Design review of a nanobody against a DUF427 domain-containing protein

The surface covered by the binder on this DUF427 domain-containing protein ran from a short helical stretch, along a strand and into a loop, and took in aromatic side chains from neighbouring strands. It offered a mixture of charged groups, backbone available for hydrogen bonding and nonpolar surface. All structures and outcomes described here were computed, and no affinity measurement supports them.

Target sequence, possibly a single domain of the protein: MAIAKWNGVVLAESESVKEIEGNLYFPPESVNKEYLRESDTRSTCPWKGLAHYFDIVVNGEDNNDAAWSYPEPKEAAKEITGHFAFWKGVEVIP

Starting nanobody (VHH), 114 residues: QVQLVETGGGLVQPGGSLRLSCTASGFPVRNWSMTWYRQAPGKQRELVAVIYASGGGTNYTDSVRGRFTISRDNTKNMVYLQMNSLKPEDTAVYYCNVWFSDSWGQGTQVTVSS

Modelled complex:
Amino acid sequence: MAIAKWNGVVLAESESVKEIEGNLYFPPESVNKEYLRESDTRSTCPWKGLAHYFDIVVNGEDNNDAAWSYPEPKEAAKEITGHFAFWKGVEVIP
Amino acid sequence: QVQLVETGGGLVQPGGSLRLSCTASGFPVRNWSMTWYRQAPGKQRELVAVIYASGGGTNYTDSVRGRFTISRDNTKNMVYLQMNSLKPEDTAVYYCNVWFSDSWGQGTQVTVSS
Repeated sequence: MAIAKWNGVVLAESESVKEIEGNLYFPPESVNKEYLRESDTRSTCPWKGLAHYFDIVVNGEDNNDAAWSYPEPKEAAKEITGHFAFWKGVEVIP
Repeated sequence: QVQLVETGGGLVQPGGSLRLSCTASGFPVRNWSMTWYRQAPGKQRELVAVIYASGGGTNYTDSVRGRFTISRDNTKNMVYLQMNSLKPEDTAVYYCNVWFSDSWGQGTQVTVSS
């Protein structure tokens, strides 16, 4: 059971995470969307594709661009389509 | 649990108007880009309109631009599609969705016929 936590709340919890390049990717249904807000930030991975970023908003505090996802990944990363990964101080417990 | 429920469809004459409603639960519509799609019999589902999370901007497929308006009510957690100057070509089942959902609602039927 992997868990992602920040600022006193559980952002995601799943037994079905995928690990790629040291990051745990949580299935979209396991993520608490109440704490996420779309960001305009993007990045491109040569083999995963275009990453979309999200702010985490908890108790009036923002952790900007602290989550990312690949909604339309390249073929090599299709297994993590729509999965969320966390960084920037989010506690991720495998 | 994410749910999306579409209402407001019906039978209308060409040139008429309808307002579709989408009730969302499990996530706040203010934080996410929301999209209306439609599917006519025997055709693929197509994008109609999007309202973006940031800035409140909107975009439309060319065939509805100037006739349809997407909007949202963040207090009620709802998204709307105001459809004016309806044409027979607009006949379809209309769905709202958000990119992280792989589940579709039942949709709401819009029929434009004389």

Residues are numbered sequentially along each chain, not by an antibody scheme. In the starting model, the binder's CDR1 lay along the target from K33 to E38, CDR2 met the target's E38 and D40, and W99 of CDR3 rested against the target's F54, P71, G82 and F84. Each candidate was made from the best design so far, the incumbent, and compared with it.

The first candidate, N31->G in CDR1, was predicted to bind worse than the starting design. The asparagine had hydrogen-bonded to the backbone of the target's L36 and leaned against R37, while its main chain paired with that of E38. With glycine, the calculation could not place the binder reliably. Removing the side chain and loosening the backbone may both have weakened the pairing with the target strand.

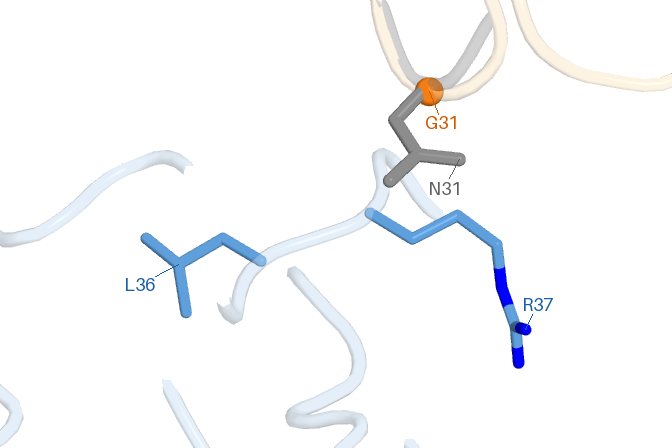
N31->G near the target's L36 and R37, with the old side chain in gray, the new one in orange and target residues in blue, as in all the close-ups. Each close-up shows one of several predicted models, with close polar atoms joined by dashes; some don't hold up in repeat predictions, and the text doesn't count them.

S33->G, also in CDR1, ranked worse than the starting design. The binder's serine had hydrogen-bonded to the target's E38 through both its backbone and its side chain, a hydroxyl being a natural partner for a carboxylate. The glycine variant had no dependable binding pose, so the missing hydroxyl and the added flexibility could not be told apart as causes.

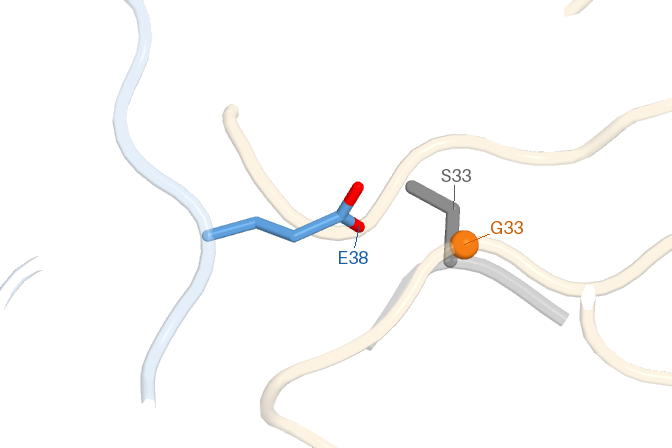
S33->G beside the target's E38.

N31->W was favored by the calculation and became the incumbent. Tryptophan kept the main-chain hydrogen bond with the target's E38 and the contact with R37. It gave up asparagine's hydrogen bond to L36, but lay against that residue and reached V57. Meanwhile the binder's W32 picked up a hydrogen bond to the L36 backbone, and its P28 met the target's K33. Taken with the glycine result, this suggested that position 31 benefited from covering more surface, for which a broad indole suits leucine, valine and the aliphatic stem of arginine.

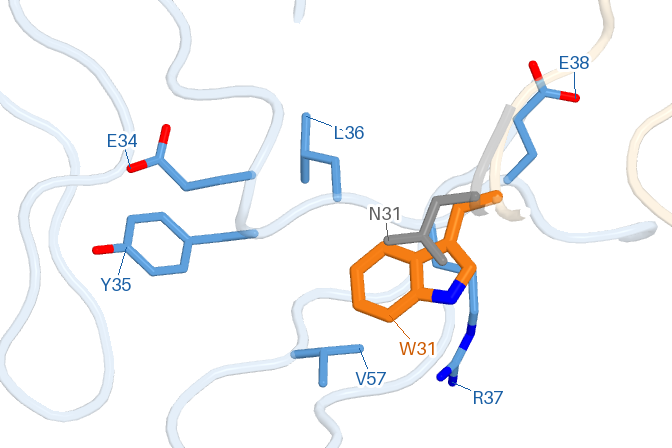
N31->W among the target's E34, Y35, L36, R37, E38 and V57.

S54->I in CDR2 was expected to enhance affinity, and it was carried forward along with W31. Serine had made a hydrogen bond to the target's D40, whereas isoleucine rested along E38, S39 and D40. An exposed hydrogen bond competes with water and may be worth less than the surface a branched side chain can cover, even on an acidic stretch. CDR1 also shifted: the binder's P28 left the target's K33 and E34, and W32 lost its contact with E38 but hydrogen-bonded to the K33 backbone. The binder's F27 and V98 gained contact with K33, so the benefit may not have been wholly local.

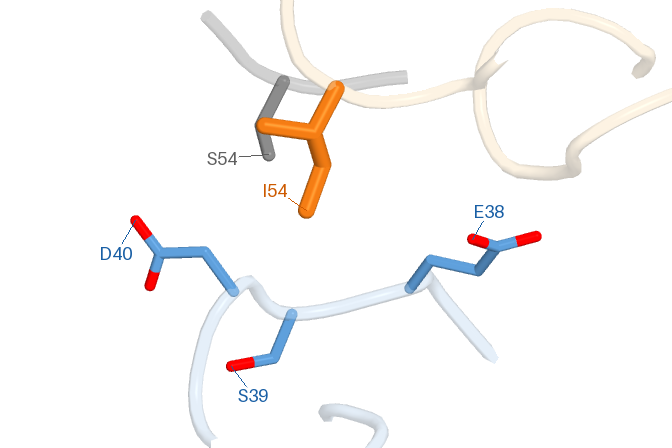
S54->I alongside the target's E38, S39 and D40.

A53->F, next door in CDR2, came out behind in the prediction. Alanine had touched the target's E38, and phenylalanine extended that contact to R37. The binder's W32 gained E38 and its F100 gained K33, but W32 lost its hold on the target's K33, hydrogen bond included, and on F84. The larger ring probably pushed the binder away from a better seating of W32.

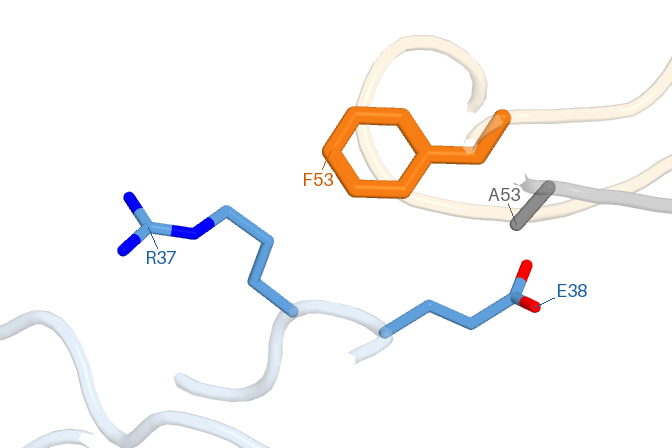
A53->F next to the target's R37 and E38.

F27->Y in CDR1 was strongly disfavored by the calculation. Phenylalanine had lain against the target's K33, whose long aliphatic stem can support a nonpolar group, and tyrosine touched E34 instead. The added hydroxyl may have been hard to accommodate in the original position, although the change of partner alone did not explain so large a penalty.

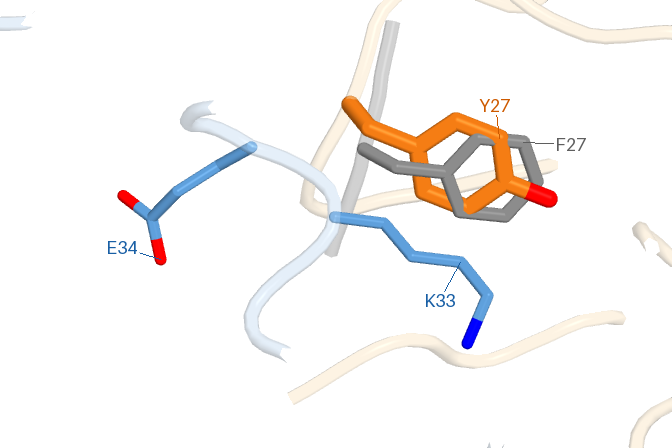
F27->Y near the target's K33 and E34.

I54->G was expected to reduce affinity. The contacts that isoleucine had made with the target's E38, S39 and D40 disappeared, and glycine made no lasting contact in their place. Since isoleucine had also outranked serine, the likely value of this position lay in a side chain big enough to cover the end of the strand and the start of the loop.

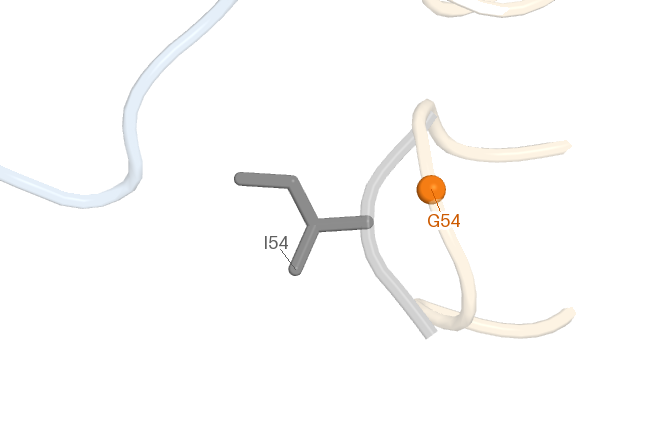
I54->G, with the old binder laid onto the new pose and no target residue close enough to be drawn.

M34->L in CDR1 left the predicted affinity essentially unchanged, and the incumbent was kept. Neither side chain made sustained contact with the target. The binder's V2 came to touch the target's K33, and its G26 formed a main-chain hydrogen bond with E34, with no evident benefit. This position usually points into the core of a nanobody, where leucine is a conservative replacement.

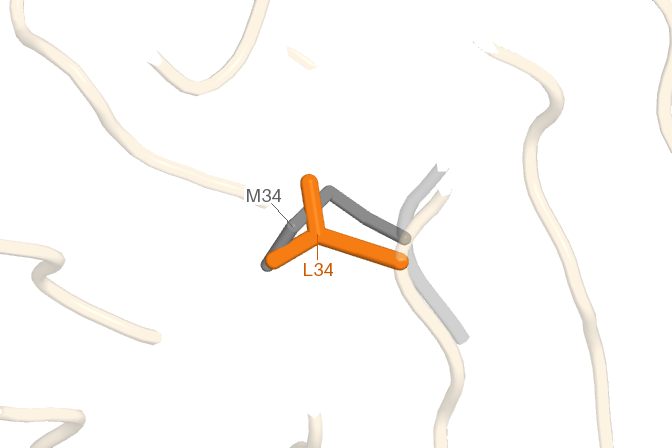
M34->L, with no target residue near enough to appear.

F27->L ranked level with the incumbent and was not adopted. Leucine preserved phenylalanine's contact with the target's K33. Elsewhere, the binder's V2 reached K33, its G26 and P28 engaged E34, and its F100 lost T81. Set beside the tyrosine result, this implied that position 27 needed a nonpolar side chain but not necessarily an aromatic one.

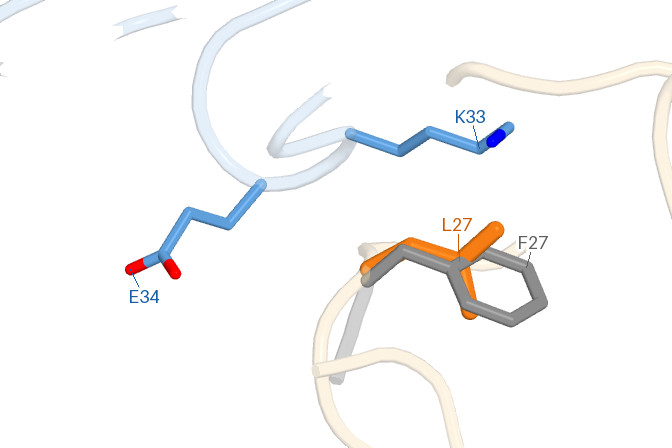
F27->L beside the target's K33 and E34.

The calculation disfavored A53->H. Histidine retained alanine's contact with the target's E38 and added a hydrogen bond to its backbone, so the contacts themselves did not account for the decline. As both histidine and phenylalanine had fallen behind alanine, the simplest inference was that the site had little room for a ring, whether polar or not.

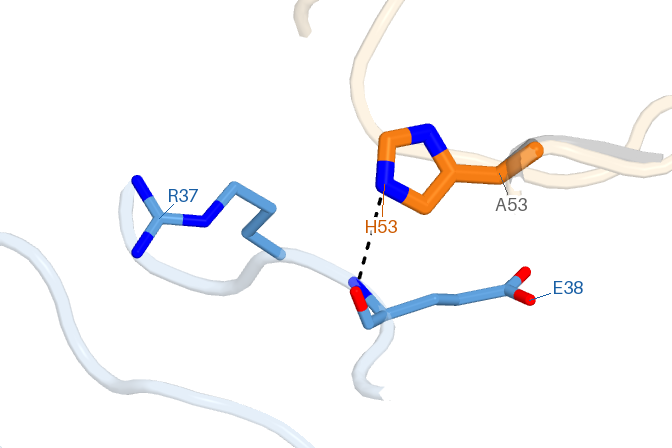
A53->H near the target's R37 and E38.

F100->Y in CDR3 made no appreciable difference to the ranking and was set aside. In the incumbent, phenylalanine had touched the target's P28, P71, T81 and G82. Tyrosine kept only P71, while the binder's W99 gained contact with E38. That so much could change without a predicted cost suggested a forgiving position, at least between these similar rings.

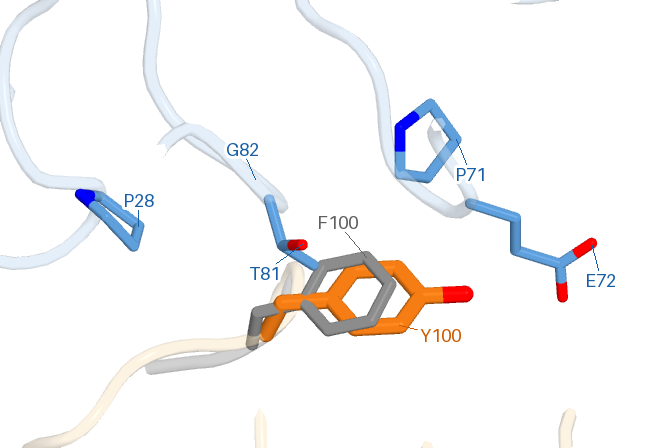
F100->Y with the target's P28, P71, E72, T81 and G82.

G26->D, at the start of CDR1, was predicted to bind about as well as the incumbent, which stayed in place. Glycine had only grazed the target's K33 and E34, and aspartate only grazed E34. The binder's W99 again gained contact with E38. The new negative charge formed no salt bridge with the target's lysine and was probably left facing solvent.

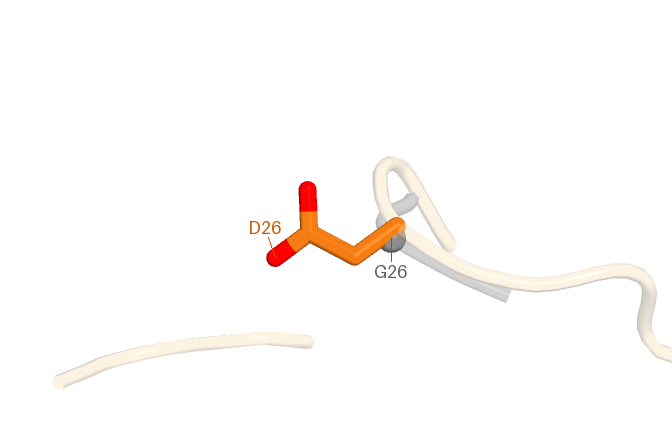
G26->D, with no target residue within drawing distance.

S33->A was predicted to bind far worse. In place of the serine's hydrogen bonds with the target's E38, the calculation gave no trustworthy arrangement of the two proteins. Alanine is close to serine in size and lacks glycine's flexibility, so the two substitutions together pointed to the hydroxyl as the important feature. Why alanine cost so much when glycine had given a more ordinary decline on the starting design remained unclear.

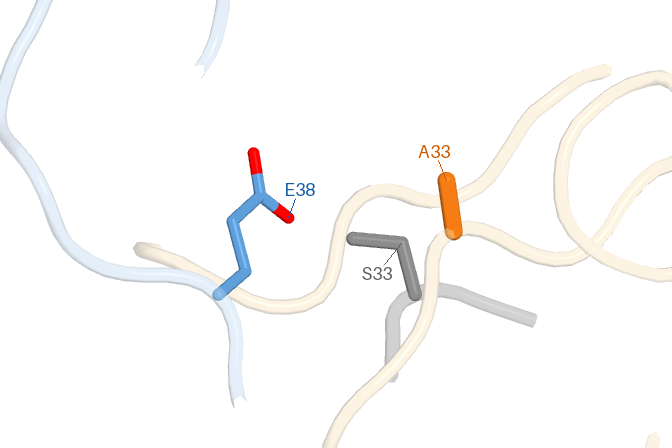
S33->A next to the target's E38.

W99->Y in CDR3 came out far ahead in the prediction and joined W31 and I54 in the incumbent. By this stage tryptophan had been lying against the target's H52, F54, S69, P71, G82 and F84, with hydrogen bonds to S69 and the G82 backbone. Tyrosine gave up H52 and the bond to G82, but kept the remaining contacts and a hydrogen bond to S69, and its main chain bonded to the target's K33. The binder's P28 also regained the target's E34, and W32 regained E38. The narrower ring plausibly fitted this largely nonpolar patch better, letting CDR1 and CDR3 settle together.

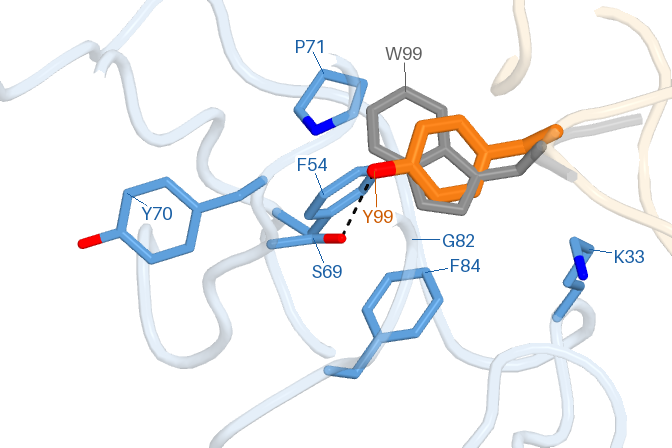
W99->Y among the target's K33, F54, S69, Y70, P71, G82 and F84.

W32->L in CDR1 ranked far below the new incumbent. Tryptophan had hydrogen-bonded to the target backbone at K33 and L36 and touched K33, L36, E38, F54 and F84. Leucine reached only L36 and F54 and made neither bond. The binder's F27 and V98 also lost the target's K33, and its P28 lost E34. New contacts from the binder's V2, I54 and Y99, to the target's E34, E38 and E72 respectively, did not compensate. The indole appeared to seat the surrounding interface in a way that a smaller aliphatic group could not.

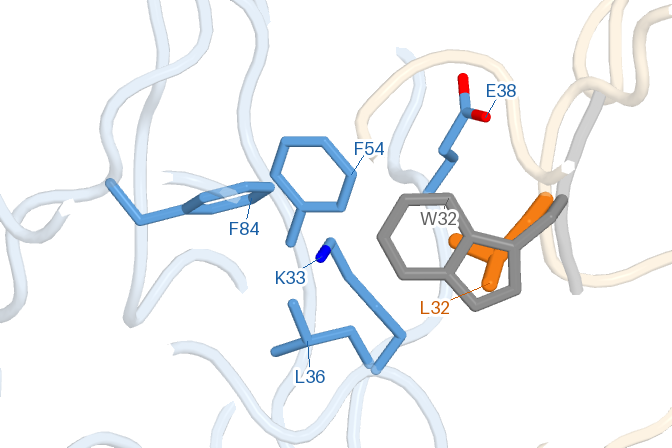
W32->L with the target's K33, L36, E38, F54 and F84.

F27->K was expected to reduce affinity sharply. Phenylalanine had rested on the target's K33, and the lysine variant could not be positioned with any certainty. Repulsion between the lysines was one possible cause. A preference for nonpolar side chains was the broader explanation, since it also covered the tolerance of leucine and the poor showing of uncharged tyrosine.

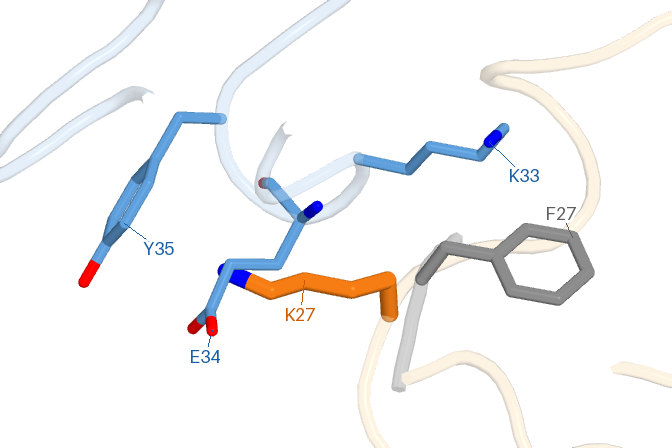
F27->K near the target's K33, E34 and Y35, with the variant laid onto the earlier design's pose.

Y99->G fell far behind in the prediction. Tyrosine's contacts with the target's F54, S69, P71, G82 and F84 vanished, as did its hydrogen bonds to S69 and K33, and glycine merely brushed E38. The neighbouring F100 came away from the target's P28, P71 and T81, while the binder's V2 gained K33. The ring at position 99 therefore seemed both to cover its own patch and to hold the rest of CDR3 against the target.

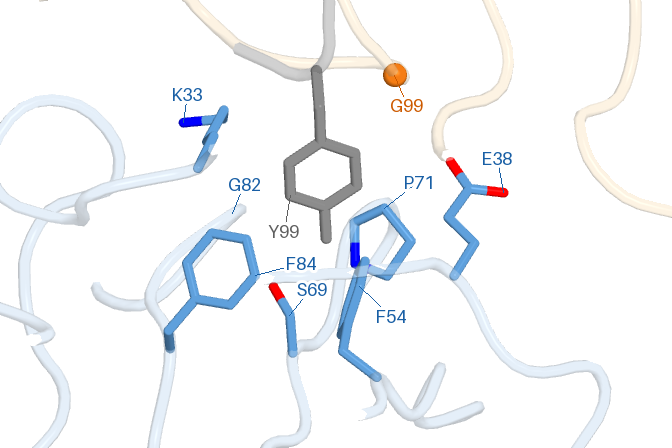
Y99->G with the target's K33, E38, F54, S69, P71, G82 and F84.

W32->Y was heavily disfavored by the calculation, which yielded no reliable pose to compare with tryptophan's span from the target's K33 to F84. Tyrosine is aromatic and can donate a hydrogen bond, but its ring is smaller and its donor sits in a different place. With leucine also far behind, the position appeared to need the particular shape and bonding geometry of the indole.

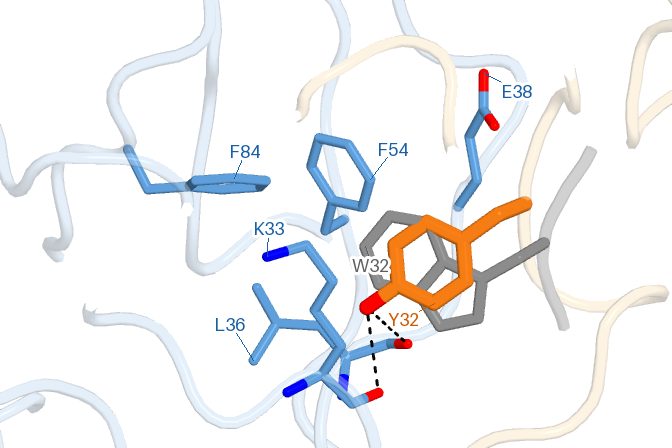
W32->Y shown against the target's K33, L36, E38, F54 and F84.

Y99->F was predicted to bind much worse. Phenylalanine touched the same target residues as tyrosine and kept the main-chain bond to K33, but it could not hydrogen-bond to S69, and the binder's P28 lost the target's E34. Because the edit removed only a hydroxyl, it implicated the S69 bond as a major contributor. Tryptophan had also bonded to S69 yet ranked far below tyrosine, so the site seemed to require the bond and the smaller ring together.

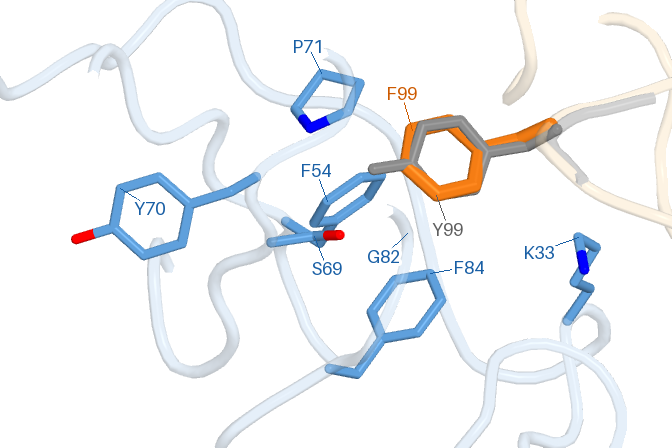
Y99->F among the target's K33, F54, S69, Y70, P71, G82 and F84.

The best design overall carried N31->W + S54->I + W99->Y. It was predicted to bind far better than the starting nanobody, and its interface was modelled with confidence.

Final sequence: QVQLVETGGGLVQPGGSLRLSCTASGFPVRWWSMTWYRQAPGKQRELVAVIYAIGGGTNYTDSVRGRFTISRDNTKNMVYLQMNSLKPEDTAVYYCNVYFSDSWGQGTQVTVSS

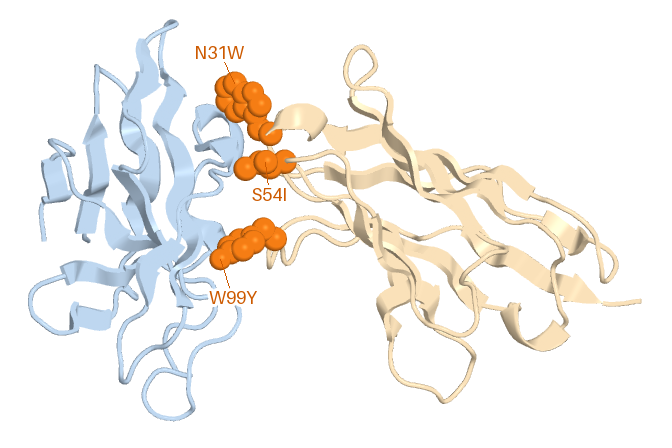
The whole final complex, with the target in pale blue, the binder in pale orange and the side chains that differ from the start as orange spheres.

The predictions favored an interface carried by binder positions 31 to 33 and 99. That meant a broad side chain such as W31 over the target's L36, R37 and V57, tryptophan at 32 bonding to the target backbone and reaching F54 and F84, and the hydroxyl of S33 facing the target's E38. At 99 they favored tyrosine, with its ring against the target's F54, P71 and F84 and its hydroxyl available to S69. Support came from a nonpolar residue at 27, phenylalanine or leucine, against the target's K33, a small alanine at 53, and isoleucine at 54 over the target's S39 and D40.

The single substitutions tried at binder positions 26, 34 and 100 were tolerated without predicted gain. The calculations argued against glycine at 31, 33, 54 or 99, rings at 53, a polar or charged tip at 27, a smaller residue in place of W32, and above all the loss of the hydroxyl from either S33 or Y99.